User: The target is a Myb/SANT-like domain-containing protein from Lamiales, possibly a single domain of it.

Target sequence: MMRSSTARNKTKSTRRSWSYEEELVLVSALKELVVRGWKSDKGFMIGYQNFLEQLMIQAIPGTDIRAEPDINSKVHVWKKHHSSLATMLTRSGFGWNDTSNTIIVDDDQVWDNYVKTDINARTMRYKSWPLYNDWCEVFGKD

Starting minibinder: DKLIKEAEKKYAELLKEVEAAKTKEELEKLKDKVQDTMMAIYKKGKTDKQKLKISNMLADLYIKTRGLVMAAN

The two are predicted to dock like this:
């Protein structure tokens, strides 16, 4: 599921909306970083955002996506979402639907208790996360 | 900076090899050589500034070689 762009009306910065095609290119580029060894236990190598920008330009000629702020911001958000989903899926009362790419929660109380500990998760319950398995390959079980 | 001069020398040498390559197989091997050579120099870096500069050289060569592989038969 693609993110809504309308929720990002902050006056001090322009927030770029990403198409699903753009997101697929970015996650593929991140996987290439991992395969080539540009990621270690300490994180991605210094300058990896320039590599991602160059891959984006190569895949989407004329793109306006830039390493800063676009790629940096997107990877930060993805890492937060991956962390929340991975944590949920370690807990009793949570499951995953591989067909719809959604979390399964036993009941509202399980959900409410989890969100008390992870405020990032409060909007995540009913959304589809089609890139979650890709994020697992890139970010691992951080 | 001795490390940056080493990186610049290897970059120029690798760029010549990439531009001279004739086949997809040569380019695939050069893509690996670019990564291995420049990553080894990157790992010698002692400052973020050195590492960033070497990383940018690596990315430039890798992306160029990758593009040539994609264009080759």
């Amino acid at each position: 599921m693609m993110r809504s762009s309308t929720a990002r009306n902050k006056t001090k910065s322009t927030r770029r909306s990403w198409s699903y095609e753009e997101e697929l290119v970015l996650v593929s580029a991140l996987k290439e970083l991992v395969v080539r060894g540009w990621k270690s236990d300490k994180g991605f190598m210094i300058g990896y955002q320039n590599f991602l920008e160059q891959l984006m330009i190569q895949a989407i000629p004329g793109t306006d996506i830039r390493a800063e702020p676009d790629i940096n911001s997107k990877v930060h958000v993805w890492k937060k979402h991956h962390s929340s989903l991975a944590t949920m899926l370690t807990r009793s009362g949570f499951g995953w639907n591989d067909t719809s790419n959604t979390i399964i929660v036993d009941d509202d109380q399980v959900w409410d208790n989890y969100v008390k500990t992870d405020i990032n998760a409060r909007t995540m319950r009913y959304k589809s996360w089609p890139l979650y398995n890709d994020w697992c390959e890139v970010f691992g079980k951080d | 900076d001795k490390l940056i001069k080493e990186a610049e020398k290897k970059y120029a040498e690798l760029l010549k090899e990439v531009e001279a390559a004739k086949t997809k197989e040569e380019l695939e091997k050069l893509k690996d050589k670019v990564q291995d050579t420049m990553m080894a120099i990157y790992k010698k870096g002692k400052t973020d500034k050195q590492k960033l500069k070497i990383s940018n050289m690596l990315a430039d060569l890798y992306i160029k070689t990758r593009g040539l592989v994609m264009a080759a038969n």

Expert: All structures and effects on binding here are computed predictions, not measurements.

User: Weaker or stronger: the binder with asparagine 56 to phenylalanine?

Expert: Far weaker, by prediction. Asn56, on the binder's third helix, hydrogen bonds to the target's Asn50. Phenylalanine cannot make that bond, and the variant has no reliable placement on the target. The lost bond or the ring's bulk may be responsible. The starting design remains the running best.

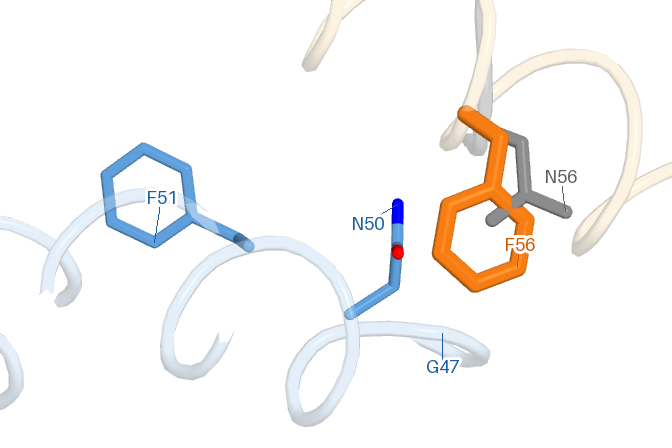
Asparagine 56 to phenylalanine, overlaid on the earlier pose, with the old side chain gray, the new one orange, and target Gly47, Asn50 and Phe51 blue. Dashes in these pictures mark polar contacts in a single prediction; the discussion ignores those that don't recur across predictions.

User: Is the binder worse than the running best after tyrosine 42 to methionine?

Expert: No, it is predicted to bind better, and it becomes the running best. Tyr42, on the second helix, rests against target Met45 and hydrogen bonds to the backbone of Ile46. Methionine gives up that bond but packs against target Trp38, Met45 and Ile46, suggesting that a flexible nonpolar chain fits this greasy patch better. Elsewhere, binder Ser55 and Met70 gain contacts with target Trp38 and Gln58 respectively, while binder Gln35 loses a hydrogen bond to target Arg36 and binder Lys51 eases off target Ile46.

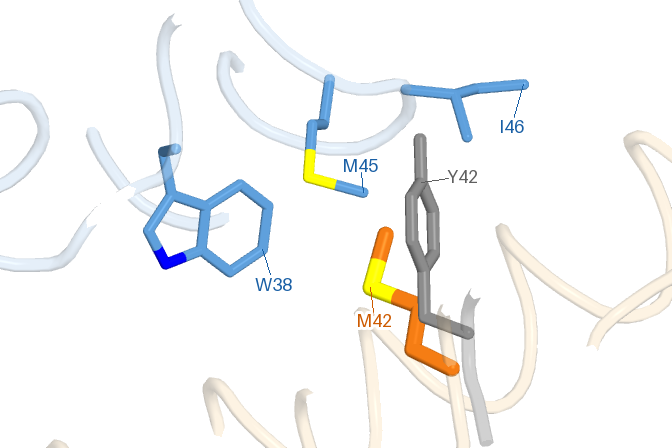
Tyrosine 42 to methionine, with target Trp38, Met45 and Ile46.

User: Is binding lost with arginine 66 to valine?

Expert: Yes, predicted binding declines sharply. From the third helix, Arg66 forms a salt bridge with target Glu32, lies against Leu55 and hydrogen bonds to Gln58. With valine, no dependable bound arrangement emerges. A short, uncharged side chain probably cannot reach or satisfy those partners.

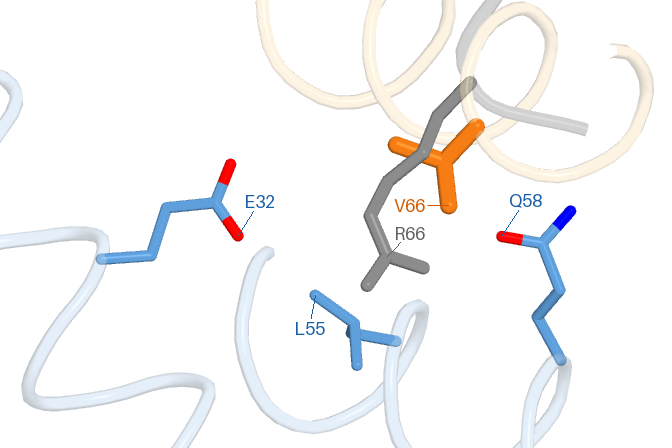
Arginine 66 to valine, with target Glu32, Leu55 and Gln58.

User: Say whether this set hurts or helps binding: lysine 31 to leucine, glutamine 35 to asparagine, lysine 51 to glutamate and valine 69 to isoleucine.

Expert: It helps in the prediction, and all four replacements join the running best. On the second helix, Lys31 holds a positive charge near the target's positive Arg36, whereas leucine packs against that arginine. Binder Asn35, like the glutamine, touches Arg36 and hydrogen bonds to its backbone. On the third helix, position 51 only grazes target Ile46 and position 69 has no lasting contact, before or after. Trading repulsion for packing is a plausible explanation, but this trial cannot credit any one replacement.

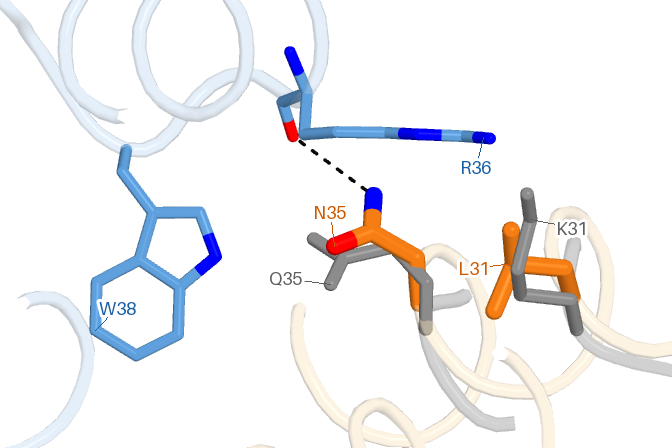
Glutamine 35 to asparagine and lysine 31 to leucine, with target Arg36 and Trp38.

User: Compared with the running best, how does a variant bind with methionine 39 to proline, aspartate 48 to asparagine, tyrosine 62 to valine and isoleucine 63 to leucine?

Expert: It is expected to bind far more weakly. In the running best, Met39 covers target Trp38 and Met45, and Asp48 touches target Ile46. Binder Tyr62 hydrogen bonds to target Glu32 and Arg36 and leans on Phe51, while binder Ile63 meets target Phe51, Gln54 and Leu55. The variant cannot be placed with confidence. Proline may disrupt the second helix, and valine lacks tyrosine's reach and hydroxyl, but the effects cannot be separated.

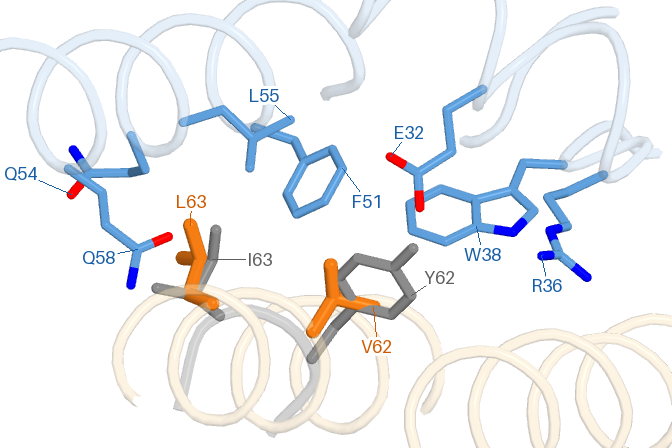
Isoleucine 63 to leucine and tyrosine 62 to valine, with target residues including Glu32, Arg36, Phe51 and Leu55.

User: Weaker or stronger with lysine 33 to glutamate?

Expert: Neither, by prediction, so the running best keeps its lysine. This second-helix position has no stable target contact with either residue, which probably explains why reversing its charge matters little.

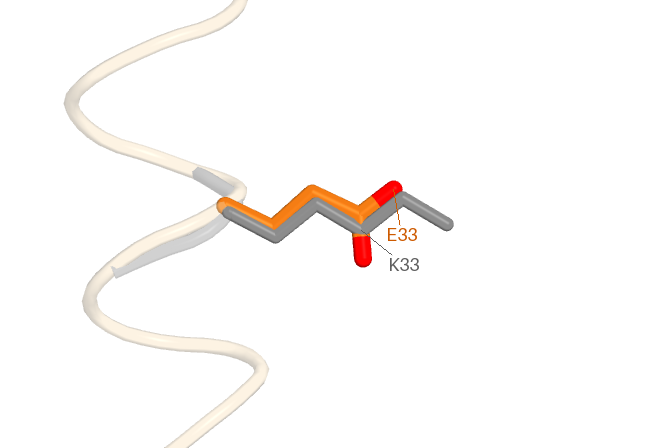
Lysine 33 to glutamate, with no target residue near enough to draw.

User: Does glutamate 17 to lysine make a worse binder than the running best?

Expert: No, modelled binding is about the same, and the replacement is not kept. Position 17 lies on the first helix, where neither side chain engages the target.

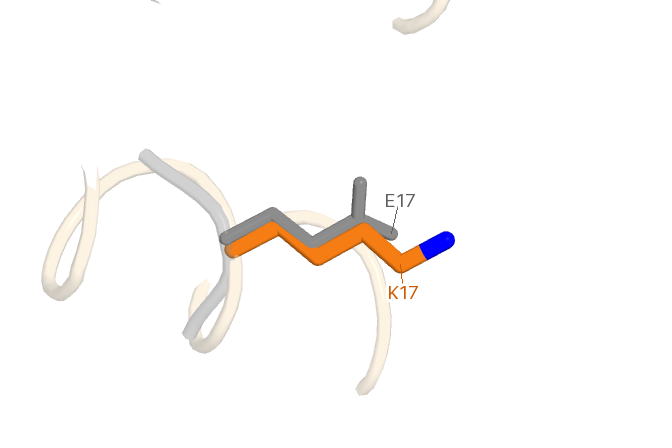
Glutamate 17 to lysine, with no target residue within drawing range.

User: Is binding lost with glutamate 25 to lysine?

Expert: No, it is predicted to be preserved, and the running best is unchanged. Neither residue at this second-helix position holds a contact with the target, so the charge is probably too distant to matter.

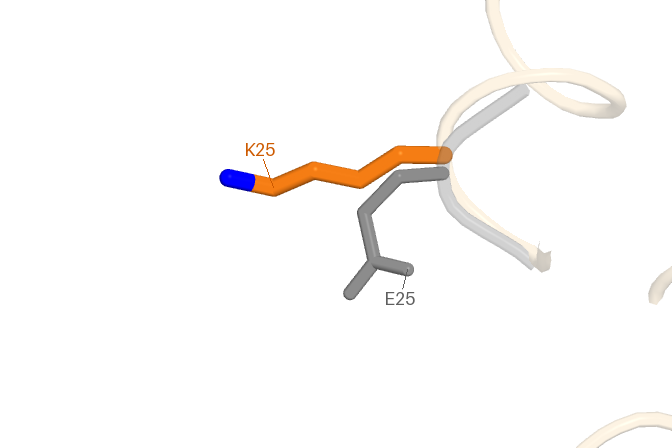
Glutamate 25 to lysine, with no target residue close enough to show.

User: Does isoleucine 63 to asparagine hurt or help?

Expert: It hurts predicted binding greatly. Ile63, on the third helix, nestles against target Phe51, Gln54 and Leu55. Asparagine keeps the Gln54 contact and the backbone hydrogen bond to target Gln58, but loses both hydrophobic partners. Binder Leu52 also comes off target Ile46. A polar amide appears poorly suited to covering Phe51 and Leu55.

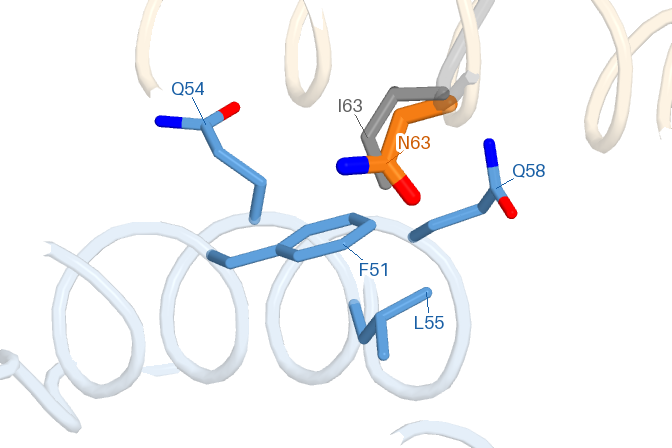
Isoleucine 63 to asparagine, with target Phe51, Gln54, Leu55 and Gln58.

User: Describe binding, relative to the running best, with asparagine 35 to histidine, aspartate 48 to glutamate, alanine 59 to methionine and methionine 70 to lysine.

Expert: It is computed to be much weaker. Binder His35 keeps the contacts with target Arg36 and adds packing and a hydrogen bond with Trp38. Position 48 still touches target Ile46, and binder Met59 reaches target Asn50 as well as alanine's partner, Phe51. Binder Lys70 only skims target Gln58 and Ala59, where methionine rests on Gln58. These contacts do not readily explain so large a drop, and they show that added contacts need not improve a design.

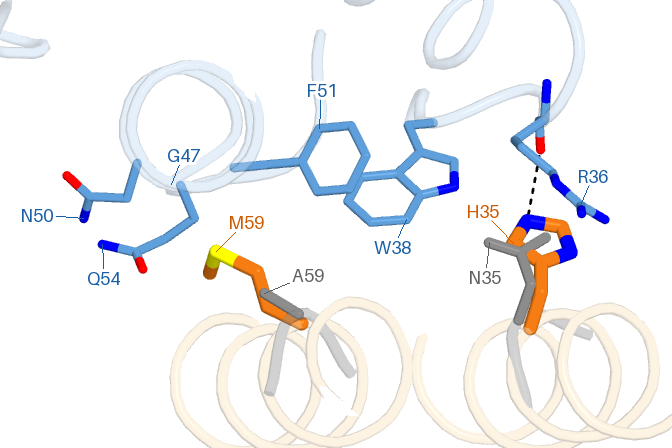
Alanine 59 to methionine and asparagine 35 to histidine, with target residues including Arg36, Trp38, Asn50 and Phe51.

User: Weaker or stronger: the binder with aspartate 48 to isoleucine?

Expert: Neither, as modelled, so Asp48 stays. Both side chains lie against target Ile46 from the start of the third helix. Binder Asn35 gains a hydrogen bond to target Trp38, without evident benefit.

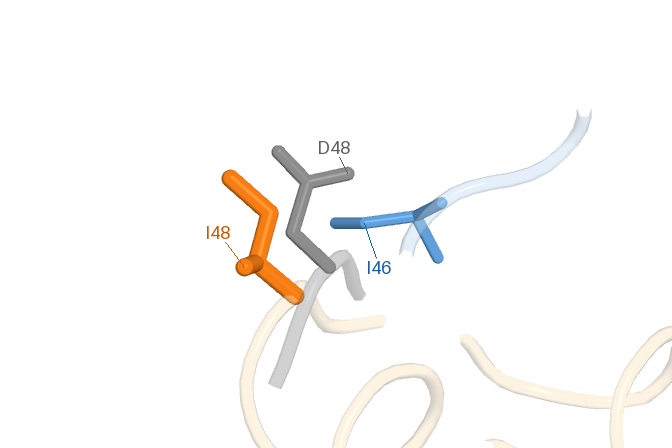
Aspartate 48 to isoleucine, with target Ile46.

User: Is the binder worse than the running best after leucine 31 to histidine, aspartate 32 to proline, asparagine 35 to glutamine and leucine 52 to alanine?

Expert: Yes, it is predicted to bind far worse. Target Arg36 loses its salt bridge with Asp32 and most of its contact with position 31, although Gln35 keeps asparagine's interactions. Binder Ala52 scarcely reaches target Ile46, which leucine covers. Binder Glu51 now packs there, while binder Met39 loses target Met45. The looser hold on Arg36, a proline within a helix and the smaller residue at 52 could each contribute.

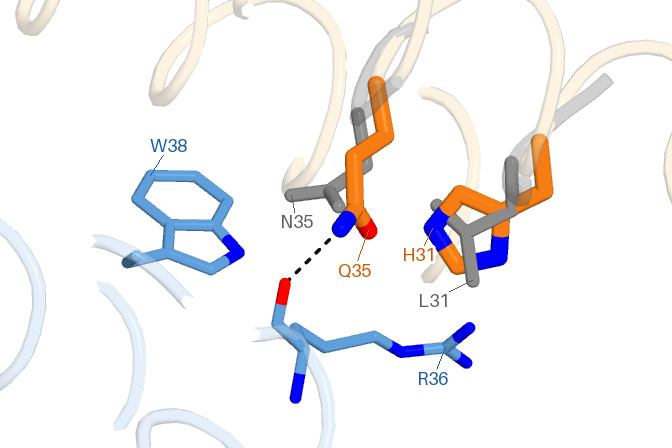
Asparagine 35 to glutamine and leucine 31 to histidine, with target Arg36 and Trp38.

User: Is binding lost with lysine 33 to glutamate, aspartate 48 to glutamate, glutamate 51 to lysine and leucine 52 to asparagine?

Expert: Yes, predicted binding declines. The contacts do not show why: positions 48 and 52 still meet target Ile46, 51 still brushes it, 33 stays clear, and binder Asn35 gains a hydrogen bond to target Trp38. The replacement at 33 is neutral alone, which points toward the others. Asparagine may be a poorer partner than leucine for nonpolar Ile46, but no trial isolates that.

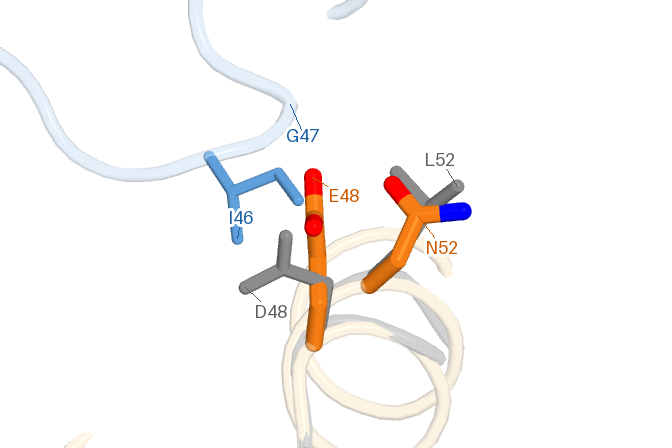
Leucine 52 to asparagine and aspartate 48 to glutamate, with target Ile46 and Gly47.

User: Say whether aspartate 48 to valine hurts or helps.

Expert: Neither, according to the prediction, and it is not carried forward. Valine touches target Ile46 as aspartate does. Together with the isoleucine trial, this suggests that a nonpolar side chain brings no advantage here.

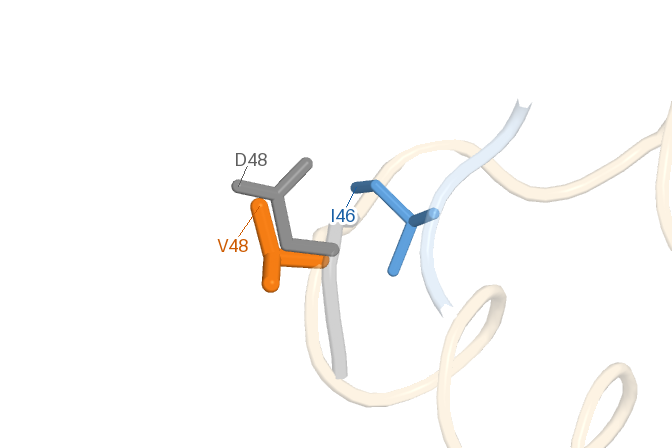
Aspartate 48 to valine, with target Ile46.

User: How does the leucine 58 to threonine variant bind compared with the running best?

Expert: It is predicted to bind more tightly, and it becomes the running best. Both residues pack against target Trp38 from the third helix. With threonine, binder Asn35 gains a hydrogen bond to Trp38, and binder Met39 exchanges its Trp38 contact for one with target Gly37. The smaller side chain may let the helices settle better around the tryptophan. The new bond alone is an unlikely explanation, since it also appears in variants that do not improve.

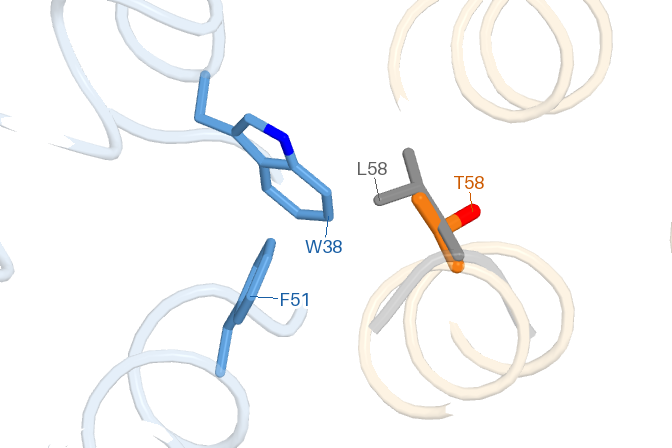
Leucine 58 to threonine, with target Trp38 and Phe51.

User: Weaker or stronger with serine 55 to arginine?

Expert: Much weaker, as computed. Ser55, on the third helix, touches target Trp38 and hydrogen bonds to the backbone of Ile46. Arginine keeps both interactions and adds packing against target Met45 and Ile46. However, binder Met39, Met42 and Lys43 lose contacts with target Gly37, Trp38 and Met45 respectively. The long, charged chain seems to crowd the second helix away from this patch.

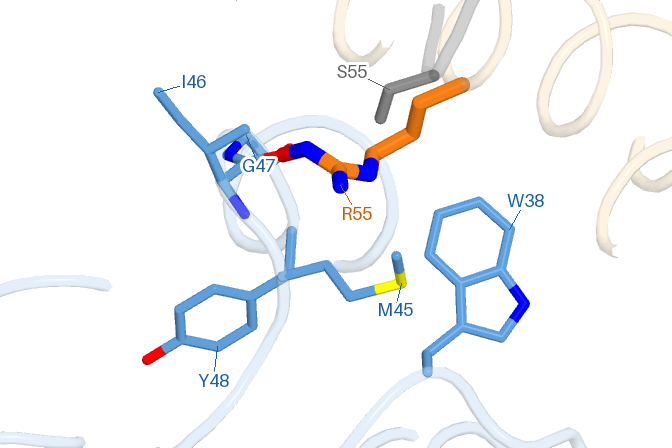
Serine 55 to arginine, with target residues including Trp38, Met45 and Ile46.

User: Is the binder worse than the running best after aspartate 32 to glutamine, tyrosine 62 to aspartate, arginine 66 to threonine and glycine 67 to histidine?

Expert: Yes, predicted binding is far worse, and no trustworthy complex emerges. The replacements remove the binder's salt-bridge partners for target Arg36 and Glu32, along with the tyrosine that bonds to both. Binder Asp62 might also repel Glu32, and histidine adds bulk where Gly67 only grazes target Gln58. The blame cannot be apportioned, though the result agrees with the earlier loss of Arg66 alone.

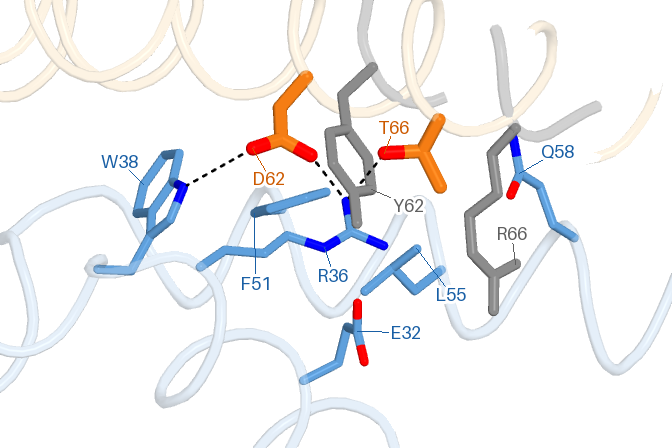
Tyrosine 62 to aspartate and arginine 66 to threonine, with target residues including Glu32, Arg36, Phe51 and Gln58.

User: Which design is best overall?

Expert: It is the one carrying lysine 31 to leucine, glutamine 35 to asparagine, tyrosine 42 to methionine, lysine 51 to glutamate, leucine 58 to threonine and valine 69 to isoleucine. It is predicted to bind far better than the start, with a confidently modelled interface.

Final sequence: DKLIKEAEKKYAELLKEVEAAKTKEELEKLLDKVNDTMMAIMKKGKTDKQELKISNMTADLYIKTRGLIMAAN

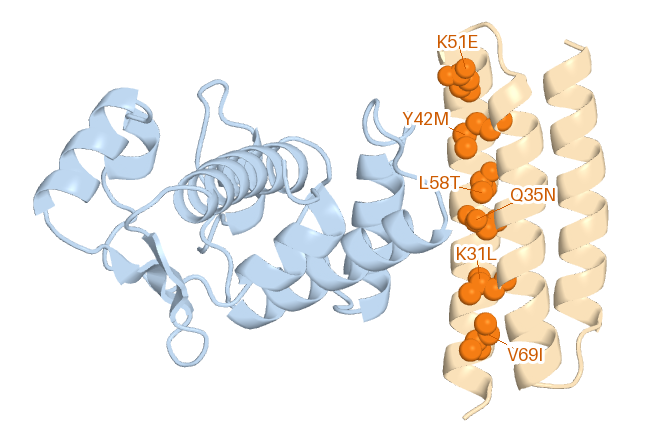
The whole final complex, with the target pale blue, the binder pale orange and side chains that differ from the start as orange spheres.

User: What does this target want from a binder?

Expert: The predictions favor two helices that cover its nonpolar patches and pair with the polar groups beside them. Around target Trp38, Met45 and Ile46, they prefer flexible or compact binder side chains: methionine over tyrosine at 42, threonine over leucine at 58 and serine over arginine at 55. Further along, they favor hydrophobic Ile63 against target Phe51 and Leu55, polar Asn56 facing target Asn50, and long, positive Arg66 reaching target Glu32. Each of these preferences rests on a single replacement.

Combined replacements give less direct support for surrounding target Arg36 with nonpolar Leu31, acidic Asp32, and hydrogen-bonding Asn35 and Tyr62, and for keeping binder Met39 and Leu52 nonpolar. Binder position 48 accepts aspartate, isoleucine or valine, and charge reversals at 17, 25 and 33 change little.

The predictions argue against bulky residues at binder positions 55 and 56, a polar one at 63 and a short, uncharged one at 66. More tentatively, they also disfavor positive charge beside target Arg36 and proline within the contacting helices.